The binder covers a patch of strands and adjoining loops, where aromatic side chains lie among charged ones, on a C2 domain-containing protein from Trichonephila. The sequence shown may be just one domain of that protein.

Target: MGRIFFVVYYENQEEKLHLFIKEVAFIQGRTGVTKIRNPFIRIYLLPQGKIFATTKVHFETLSPEYNEKFSEKILYHELEKTFLRFLLCDKMDDETYVSFGHVTVPLTEKNMRRNKMTWRDFERH

Starting nanobody: QVQLQESGGGLVQAGGSLRLSCAVSGITISDFNMYWYRQAPGKQRELVAIIPDDGPPAYADSAKGRFTISRDNTKNTVYLQMDNLKPEDTAVYYCNAGLYLDNYWGQGTQVTVSS

Folding the sequences together gives this model.
């Protein structure tokens, strides 16, 4: 469905969760006539349901390189119960969008290493 | 200084095979996600294969089942085995090493597949 590459880490001094979205590789194209997509990612914090960030839209690609950084304040003790949820979205010609894939990442120390590019495969909805 | 040098390209008949190599110096490839891209004349560069430093490879649909990316960390070298080649595979193939803030490219090797 597509593989997301990202870095996520927590900064204790400023109490911030940092997220760097590098790229998504090999997105599955649209079924039907046109195979290409206009992909972007919506990122949520769960279980709160709060939107954390939205990437820019890349047009006519199945392997977008975002290179985007995001940060938000979050208390350290809340991290143990928090998940990042990535929604893989496609911007349509009429300016609407559809979500076609997802992946949820627990914010554990294993997954939050400042110098380590993490990857996950998107799951179909 | 970081250098990536591709080799193994050439002229081959359709249905044939080539093995591309990317010899890397100046960095340790085991720390990097390694990539193969290609660019045909008049077309945009496209990603063909990825091998992450700690996970399984992934491929473009056009390459699945025919191409295999691999690495030999002891030789600091990345490979692309290309089987059942088609004229559509004709392109310059580039090796790439990317991490969070670092992004290094090779010079490319020409692959030409005749019908």
């Amino acid at each position: 469905m597509g593989r997301i590459f990202f870095v996520v880490y927590y900064e204790n001094q400023e109490e911030k969760l940092h997220l760097f979205i590098k790229e998504v590789a090999f997105i599955q194209g649209r079924t039907g006539v046109t195979k290409i997509r206009n992909p972007f990612i919506r990122i949520y914090l769960l279980p709160q349901g709060k939107i954390f960030a939205t990437t820019k839209v890349h047009f006519e690609t199945l392997s977008p390189e975002y290179n985007e950084k995001f940060s938000e304040k979050i208390l350290y003790h809340e991290l143990e119960k928090t998940f990042l949820r990535f929604l893989l979205c496609d911007k349509m010609d009429d300016e609407t969008y559809v979500s076609f894939g997802h992946v949820t990442v627990p914010l554990t120390e294993k997954n939050m290493r400042r110098n380590k590019m993490t990857w996950r495969d998107f799951e179909r909805h | 200084q970081v250098q990536l040098q591709e080799s193994g390209g050439g002229l081959v008949q359709a249905g044939g095979s080539l093995r591309l190599s990317c010899a890397v110096s100046g960095i340790t490839i085991s720390d990097f996600n390694m990539y193969w891209y290609r660019q045909a004349p008049g077309k945009q560069r496209e990603l063909v294969a990825i091998i992450p430093d700690d996970g399984p490879p992934a491929y473009a649909d056009s390459a699945k089942g025919r191409f295999t990316i691999s690495r030999d960390n002891t030789k600091n070298t990345v490979y692309l085995q290309m089987d059942n080649l088609k004229p559509e595979d004709t392109a310059v193939y580039y090796c790439n090493a990317g991490l969070y803030l670092d992004n290094y490219w090779g010079q490319g090797t020409q692959v030409t597949v005749s019908s």

Every structure and outcome here is computed; none is measured. Numbering runs sequentially along each chain, not by an antibody scheme. Each step edits the best design so far, called the parent.

## Step 1: positions 50 and 59

Is the Ile50Arg, Tyr59Val variant an improvement over the parent? No, it is predicted to be a large step backward.

In CDR2, Ile50 packs against the target's Phe5 and Phe26, while Tyr59 only grazes Phe26. The variant cannot be placed reliably. A charge between aromatic rings may be costly, but either edit could be responsible.

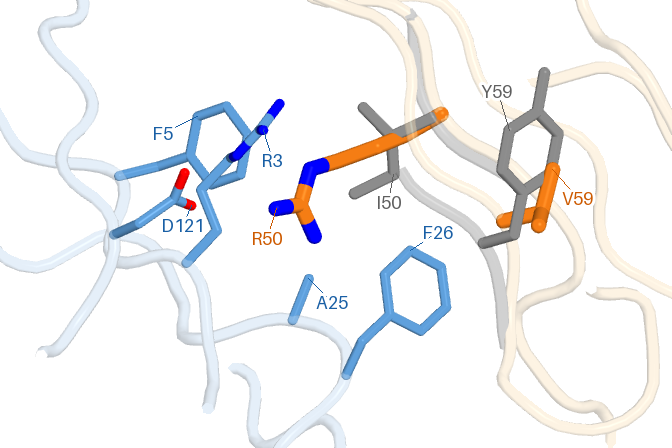
Ile50Arg and Tyr59Val, laid onto the parent's pose near the target's Phe5 and Phe26, with old side chains gray, new ones orange and target residues blue. Throughout, dashed lines are the polar contacts of just the one model drawn; the description keeps to bonds found in a majority of the models.

## Step 2: position 54

Which way does affinity move with Asp54Met? Downward, in the prediction.

Asp54 in CDR2 forms a salt bridge with the target's Lys116 and a hydrogen bond to Trp119. Methionine reaches Trp119 through its backbone but cannot pair with lysine, which probably explains the drop.

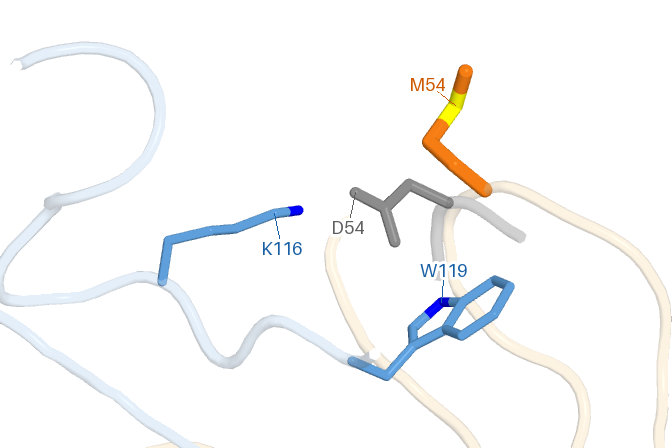
Asp54Met beside the target's Lys116 and Trp119.

## Step 3: positions 50 and 99

Do Ile50Val and Leu99Asn improve affinity? Yes, predicted affinity improves greatly, and this variant becomes the parent.

The shorter valine keeps the target's Phe5 but leaves Phe26. In CDR3, leucine brushes the target's Lys22 and Met117, and asparagine only Met117. The binder's Tyr37 gains a hydrogen bond to the target's Glu65. A polar residue may suit the lightly engaged position 99, but neither edit can claim the gain alone.

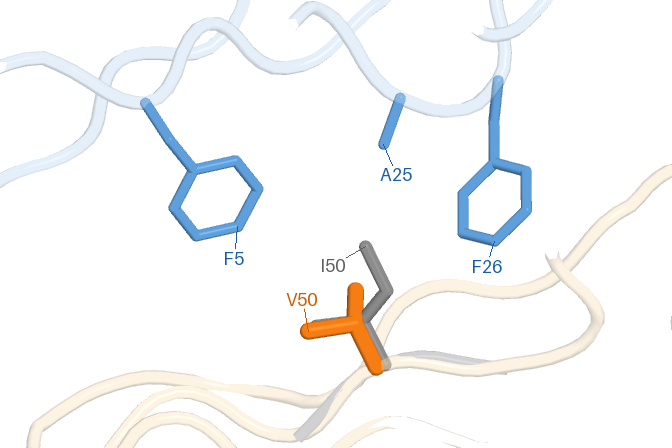
Ile50Val beside the target's Phe5, Ala25 and Phe26.

## Step 4: position 100

Is the Tyr100His variant a stronger binder? Yes, it is modelled as stronger, and the edit carries forward.

Tyr100 in CDR3 rests on the target's Val7, Phe20 and Asn115. Histidine keeps only Asn115 but adds a hydrogen bond to its backbone. The smaller ring, with its polar nitrogens, seems to suit this loop better.

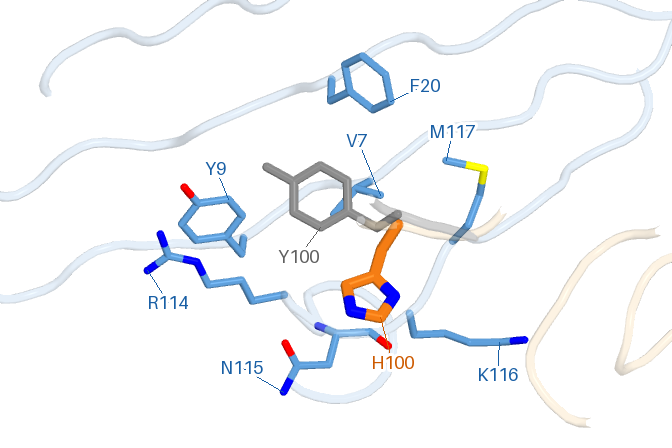
Tyr100His near the target's Val7, Phe20 and Asn115.

## Step 5: position 56

Does Pro56Asp improve on the parent? No, it is a predicted step backward.

Pro56 in CDR2 lies against the target's Trp119 and hydrogen-bonds to Arg3 through its backbone. Aspartate keeps that bond, but loses the packing and forms no salt bridge with Arg3, so it probably gives up more than it offers. The binder's Tyr37 and Arg45 also release the target's Glu65.

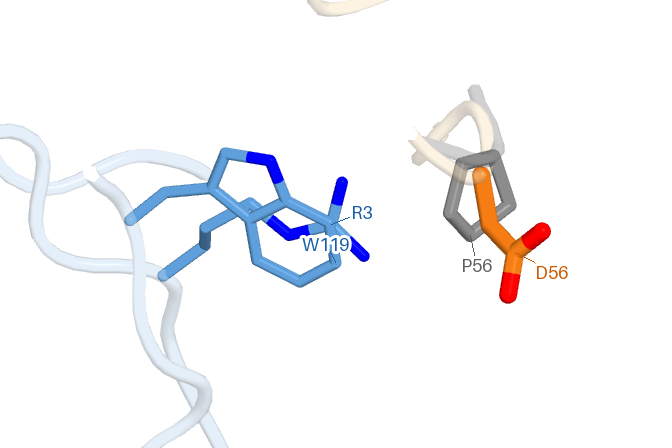
Pro56Asp beside the target's Arg3 and Trp119.

## Step 6: positions 35 and 59

Where does affinity go with Tyr35Asn and Tyr59Thr? The computed direction is down.

Tyr35 in CDR1 both packs against the target's Glu23 and hydrogen-bonds to it. The shorter asparagine makes no lasting contact. Thr59 skims the target's Phe26 as tyrosine does, and the binder's Val50 now meets that ring. Losing Glu23 is the likelier cause, though the edits are not separated.

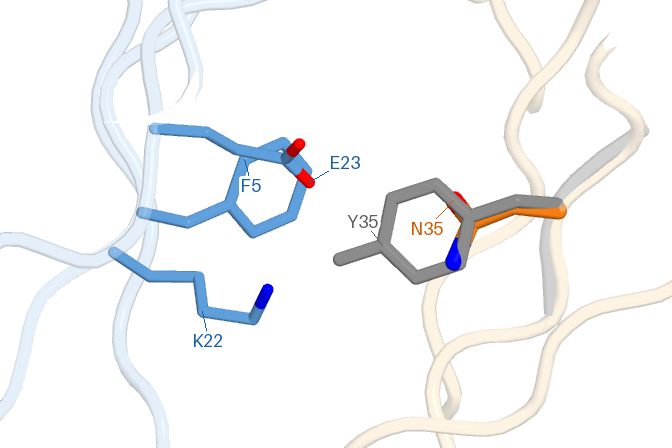
Tyr35Asn near the target's Phe5, Lys22 and Glu23.

## Step 7: position 99

Does Asn99Arg improve affinity? No, predicted affinity drops sharply.

Asparagine grazes the target's Met117, and arginine adds only a light touch on Asn115. The binder's Asn33 and Tyr35 gain contacts, so the contacts do not explain the loss. A long positive side chain may be unwelcome near the target's Lys22 and Lys116.

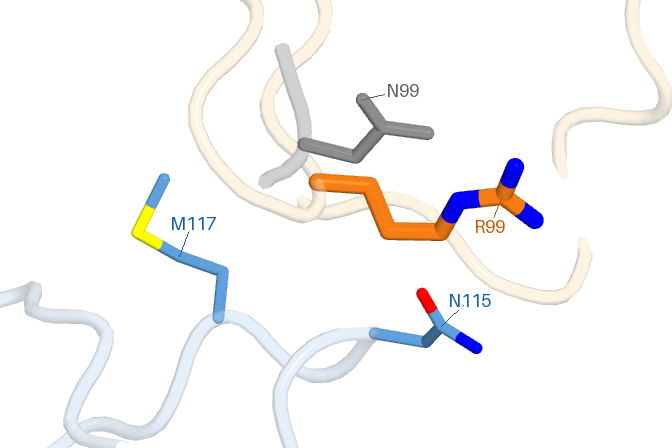
Asn99Arg beside the target's Asn115 and Met117.

## Step 8: position 52

Does Pro52Ala make a stronger binder? Yes, it is predicted to, and the variant becomes the parent.

Pro52 in CDR2 presses on the target's Phe5 and Trp119, which alanine hardly reaches. However, the binder's Asp54 gains a backbone hydrogen bond to Trp119, and His100 settles onto the target's Val7 and Phe20. Framework contacts with the target's Glu65 and Ala25 disappear. Removing the rigid proline may let the binder seat itself better.

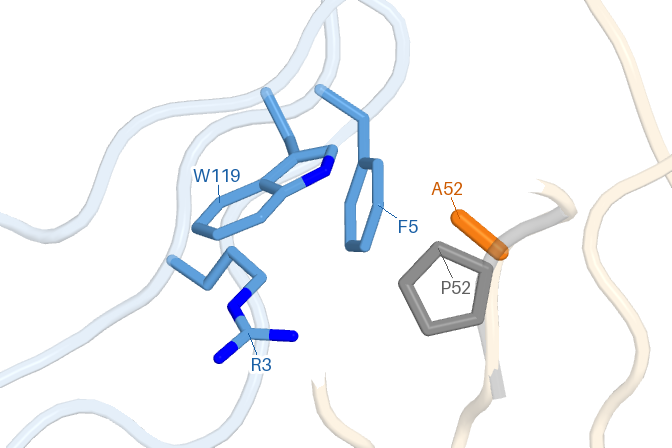
Pro52Ala near the target's Arg3, Phe5 and Trp119.

## Step 9: position 56

Is Pro56Ser an improvement over the parent? No, it is modelled as a large step backward.

Serine still packs on the target's Trp119 and hydrogen-bonds to Arg3, though no longer through its backbone. The binder's Asp54 likewise swaps its backbone bond to Trp119 for a side-chain one. Such small shifts hardly account for the loss; proline may help hold the loop's shape.

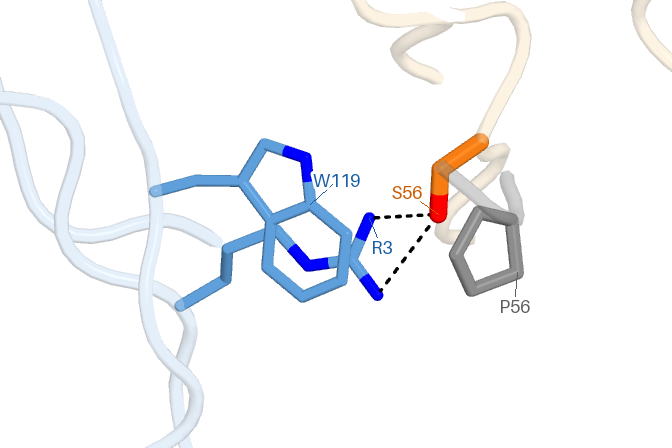
Pro56Ser beside the target's Arg3 and Trp119.

## Step 10: position 50

Which way does Val50Ile move affinity? Nowhere; the predicted affinity stays put, and valine remains.

In this parent, valine already touches the target's Phe5 and Phe26, and isoleucine does the same. Either branched hydrophobic residue seems to fit. That hints that Leu99Asn mattered more in step 3, although the parent has changed since.

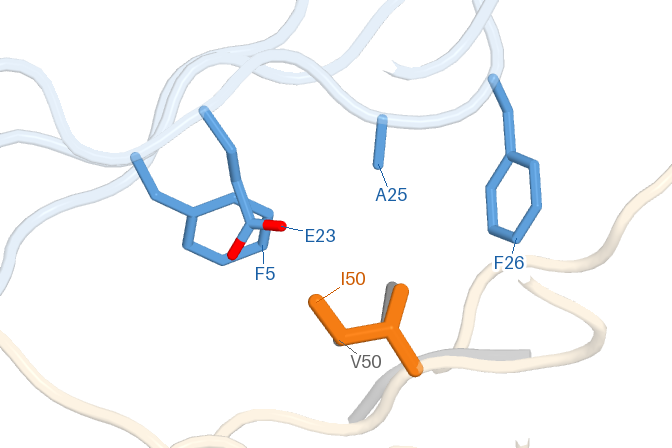
Val50Ile beside the target's Phe5 and Phe26.

## Step 11: positions 35 and 50

Does affinity improve with Tyr35Arg and Val50Met? No, it is predicted to fall steeply.

Arginine replaces tyrosine's hold on the target's Glu23 with salt bridges to Glu23 and Glu65, but brings its charge close to Lys22. Methionine keeps the target's Phe5 and Phe26 and adds Ala25. Repulsion, lost ring packing or crowding could each outweigh the new contacts.

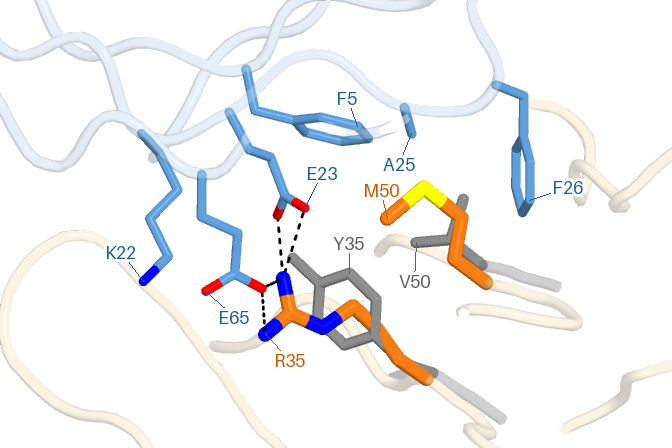
Tyr35Arg and Val50Met near the target's Lys22, Glu23, Phe26 and Glu65.

## Step 12: position 58

Is the Ala58Thr variant a stronger binder? No, it is expected to bind about as well, and the parent stays.

Ala58 in CDR2 sits against the target's Phe26. Threonine keeps this contact and also reaches Arg3, apparently to little benefit.

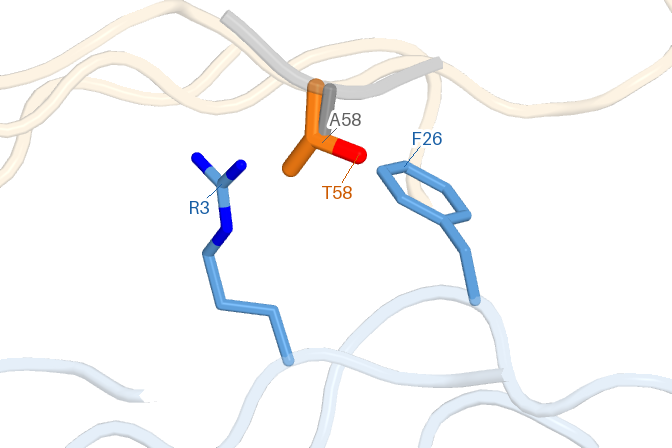
Ala58Thr beside the target's Arg3 and Phe26.

## Step 13: positions 50 and 58

Do Val50Ile and Ala58Thr together improve on the parent? No, the pair is predicted to be on par, and is not kept.

Ile50 covers the target's Phe5 and Phe26 as valine does, while Thr58 adds Arg3 to its Phe26 contact. These individually neutral edits show no sign of cooperating.

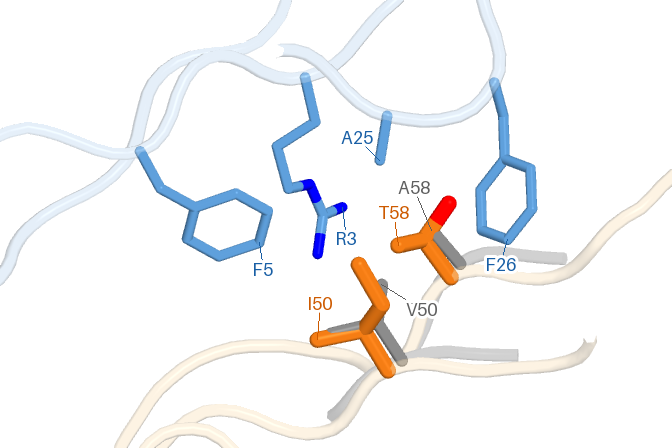
Val50Ile and Ala58Thr near the target's Arg3, Phe5 and Phe26.

## Step 14: position 58

In which direction does Ala58Met take affinity? In neither; computed affinity holds level, and alanine stays.

Like threonine, methionine keeps the target's Phe26 and reaches Arg3. The binder's Asp54 also adds a hydrogen bond to the target's Trp119. Position 58 seems to have spare room, with no reward for filling it.

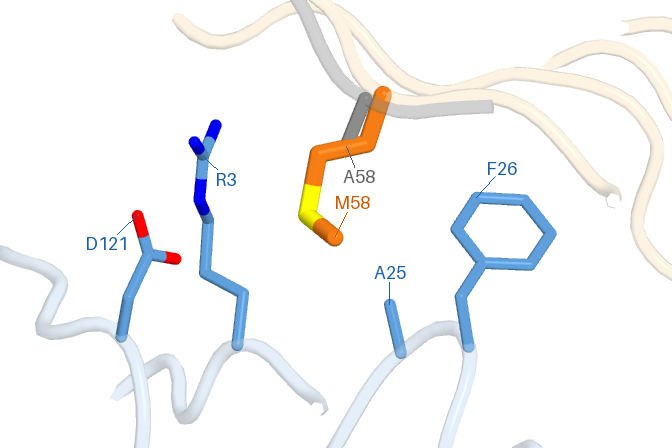
Ala58Met near the target's Arg3 and Phe26.

## Step 15: positions 59 and 98

Do Tyr59Met and Gly98Trp improve affinity? No, predicted affinity drops a long way.

Tyr59 brushes the target's Phe26, and Gly98 in CDR3 lies just within reach of its Lys22 and Met117. The variant has no trustworthy pose. Tryptophan may be too bulky where glycine fits, though Tyr59Met could contribute.

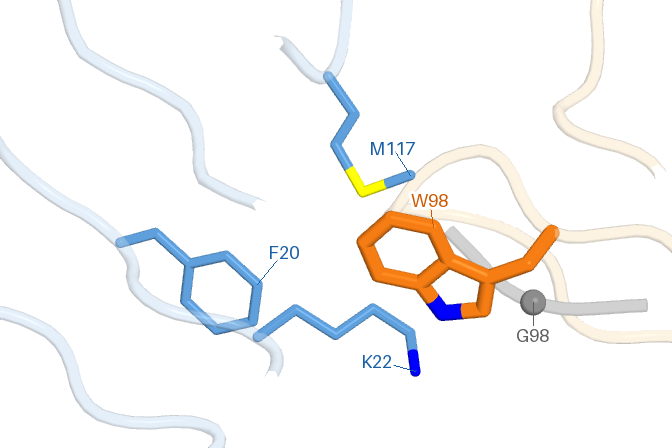
Gly98Trp near the target's Phe20, Lys22 and Met117.

## Step 16: positions 50 and 56

Is the Val50Ile, Pro56Ser variant a stronger binder? No, it is predicted to bind about as well, so the parent stands.

Ile50 keeps the target's Phe5 and Phe26, and Ser56 engages Arg3 and Trp119 as in step 9. This time the binder's Pro57 gains a backbone hydrogen bond to Arg3, and His100 bonds to the target's Asn115. These may offset the cost of serine, which appears to depend on its surroundings.

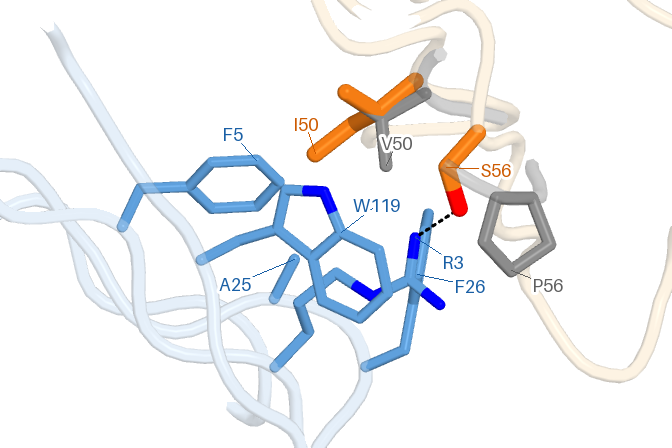
Val50Ile and Pro56Ser near the target's Arg3, Phe5, Phe26 and Trp119.

## What this target wants

The best design, from step 8, carries Ile50Val, Pro52Ala, Leu99Asn and Tyr100His. It is predicted to bind far better than the start, with a confidently modelled interface.

Final nanobody: QVQLQESGGGLVQAGGSLRLSCAVSGITISDFNMYWYRQAPGKQRELVAVIADDGPPAYADSAKGRFTISRDNTKNTVYLQMDNLKPEDTAVYYCNAGNHLDNYWGQGTQVTVSS

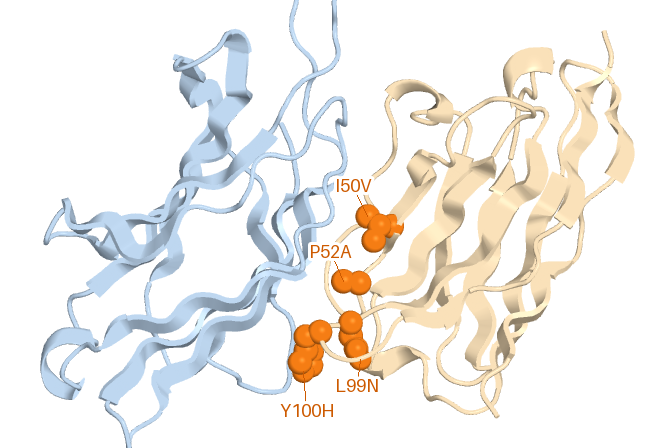
The final complex, with the target pale blue, the binder pale orange and side chains that differ from the start as orange spheres.

The predictions favor hydrophobic cover for the target's Phe5 and Phe26, with valine or isoleucine at binder position 50, supported by Leu47, Ala58 and Ala60. The binder's Asn33 adds packing on the target's Phe5 and Met117, and Tyr35 holds Glu23.

In CDR2 they favor a small alanine at 52, proline at 56 against the target's Trp119, and aspartates at 53 and 54, which in the final model engage the target's Lys116 and Trp119 respectively. In CDR3 they favor a small polar residue at 99 and histidine at 100, against the target's Val7, Phe20 and Asn115.

They weigh against arginine at 99, methionine at 54, aspartate at 56, and serine there on its own. On the weaker evidence of paired edits, they also discourage replacing Tyr35, putting charge at 50 and adding bulk at 98.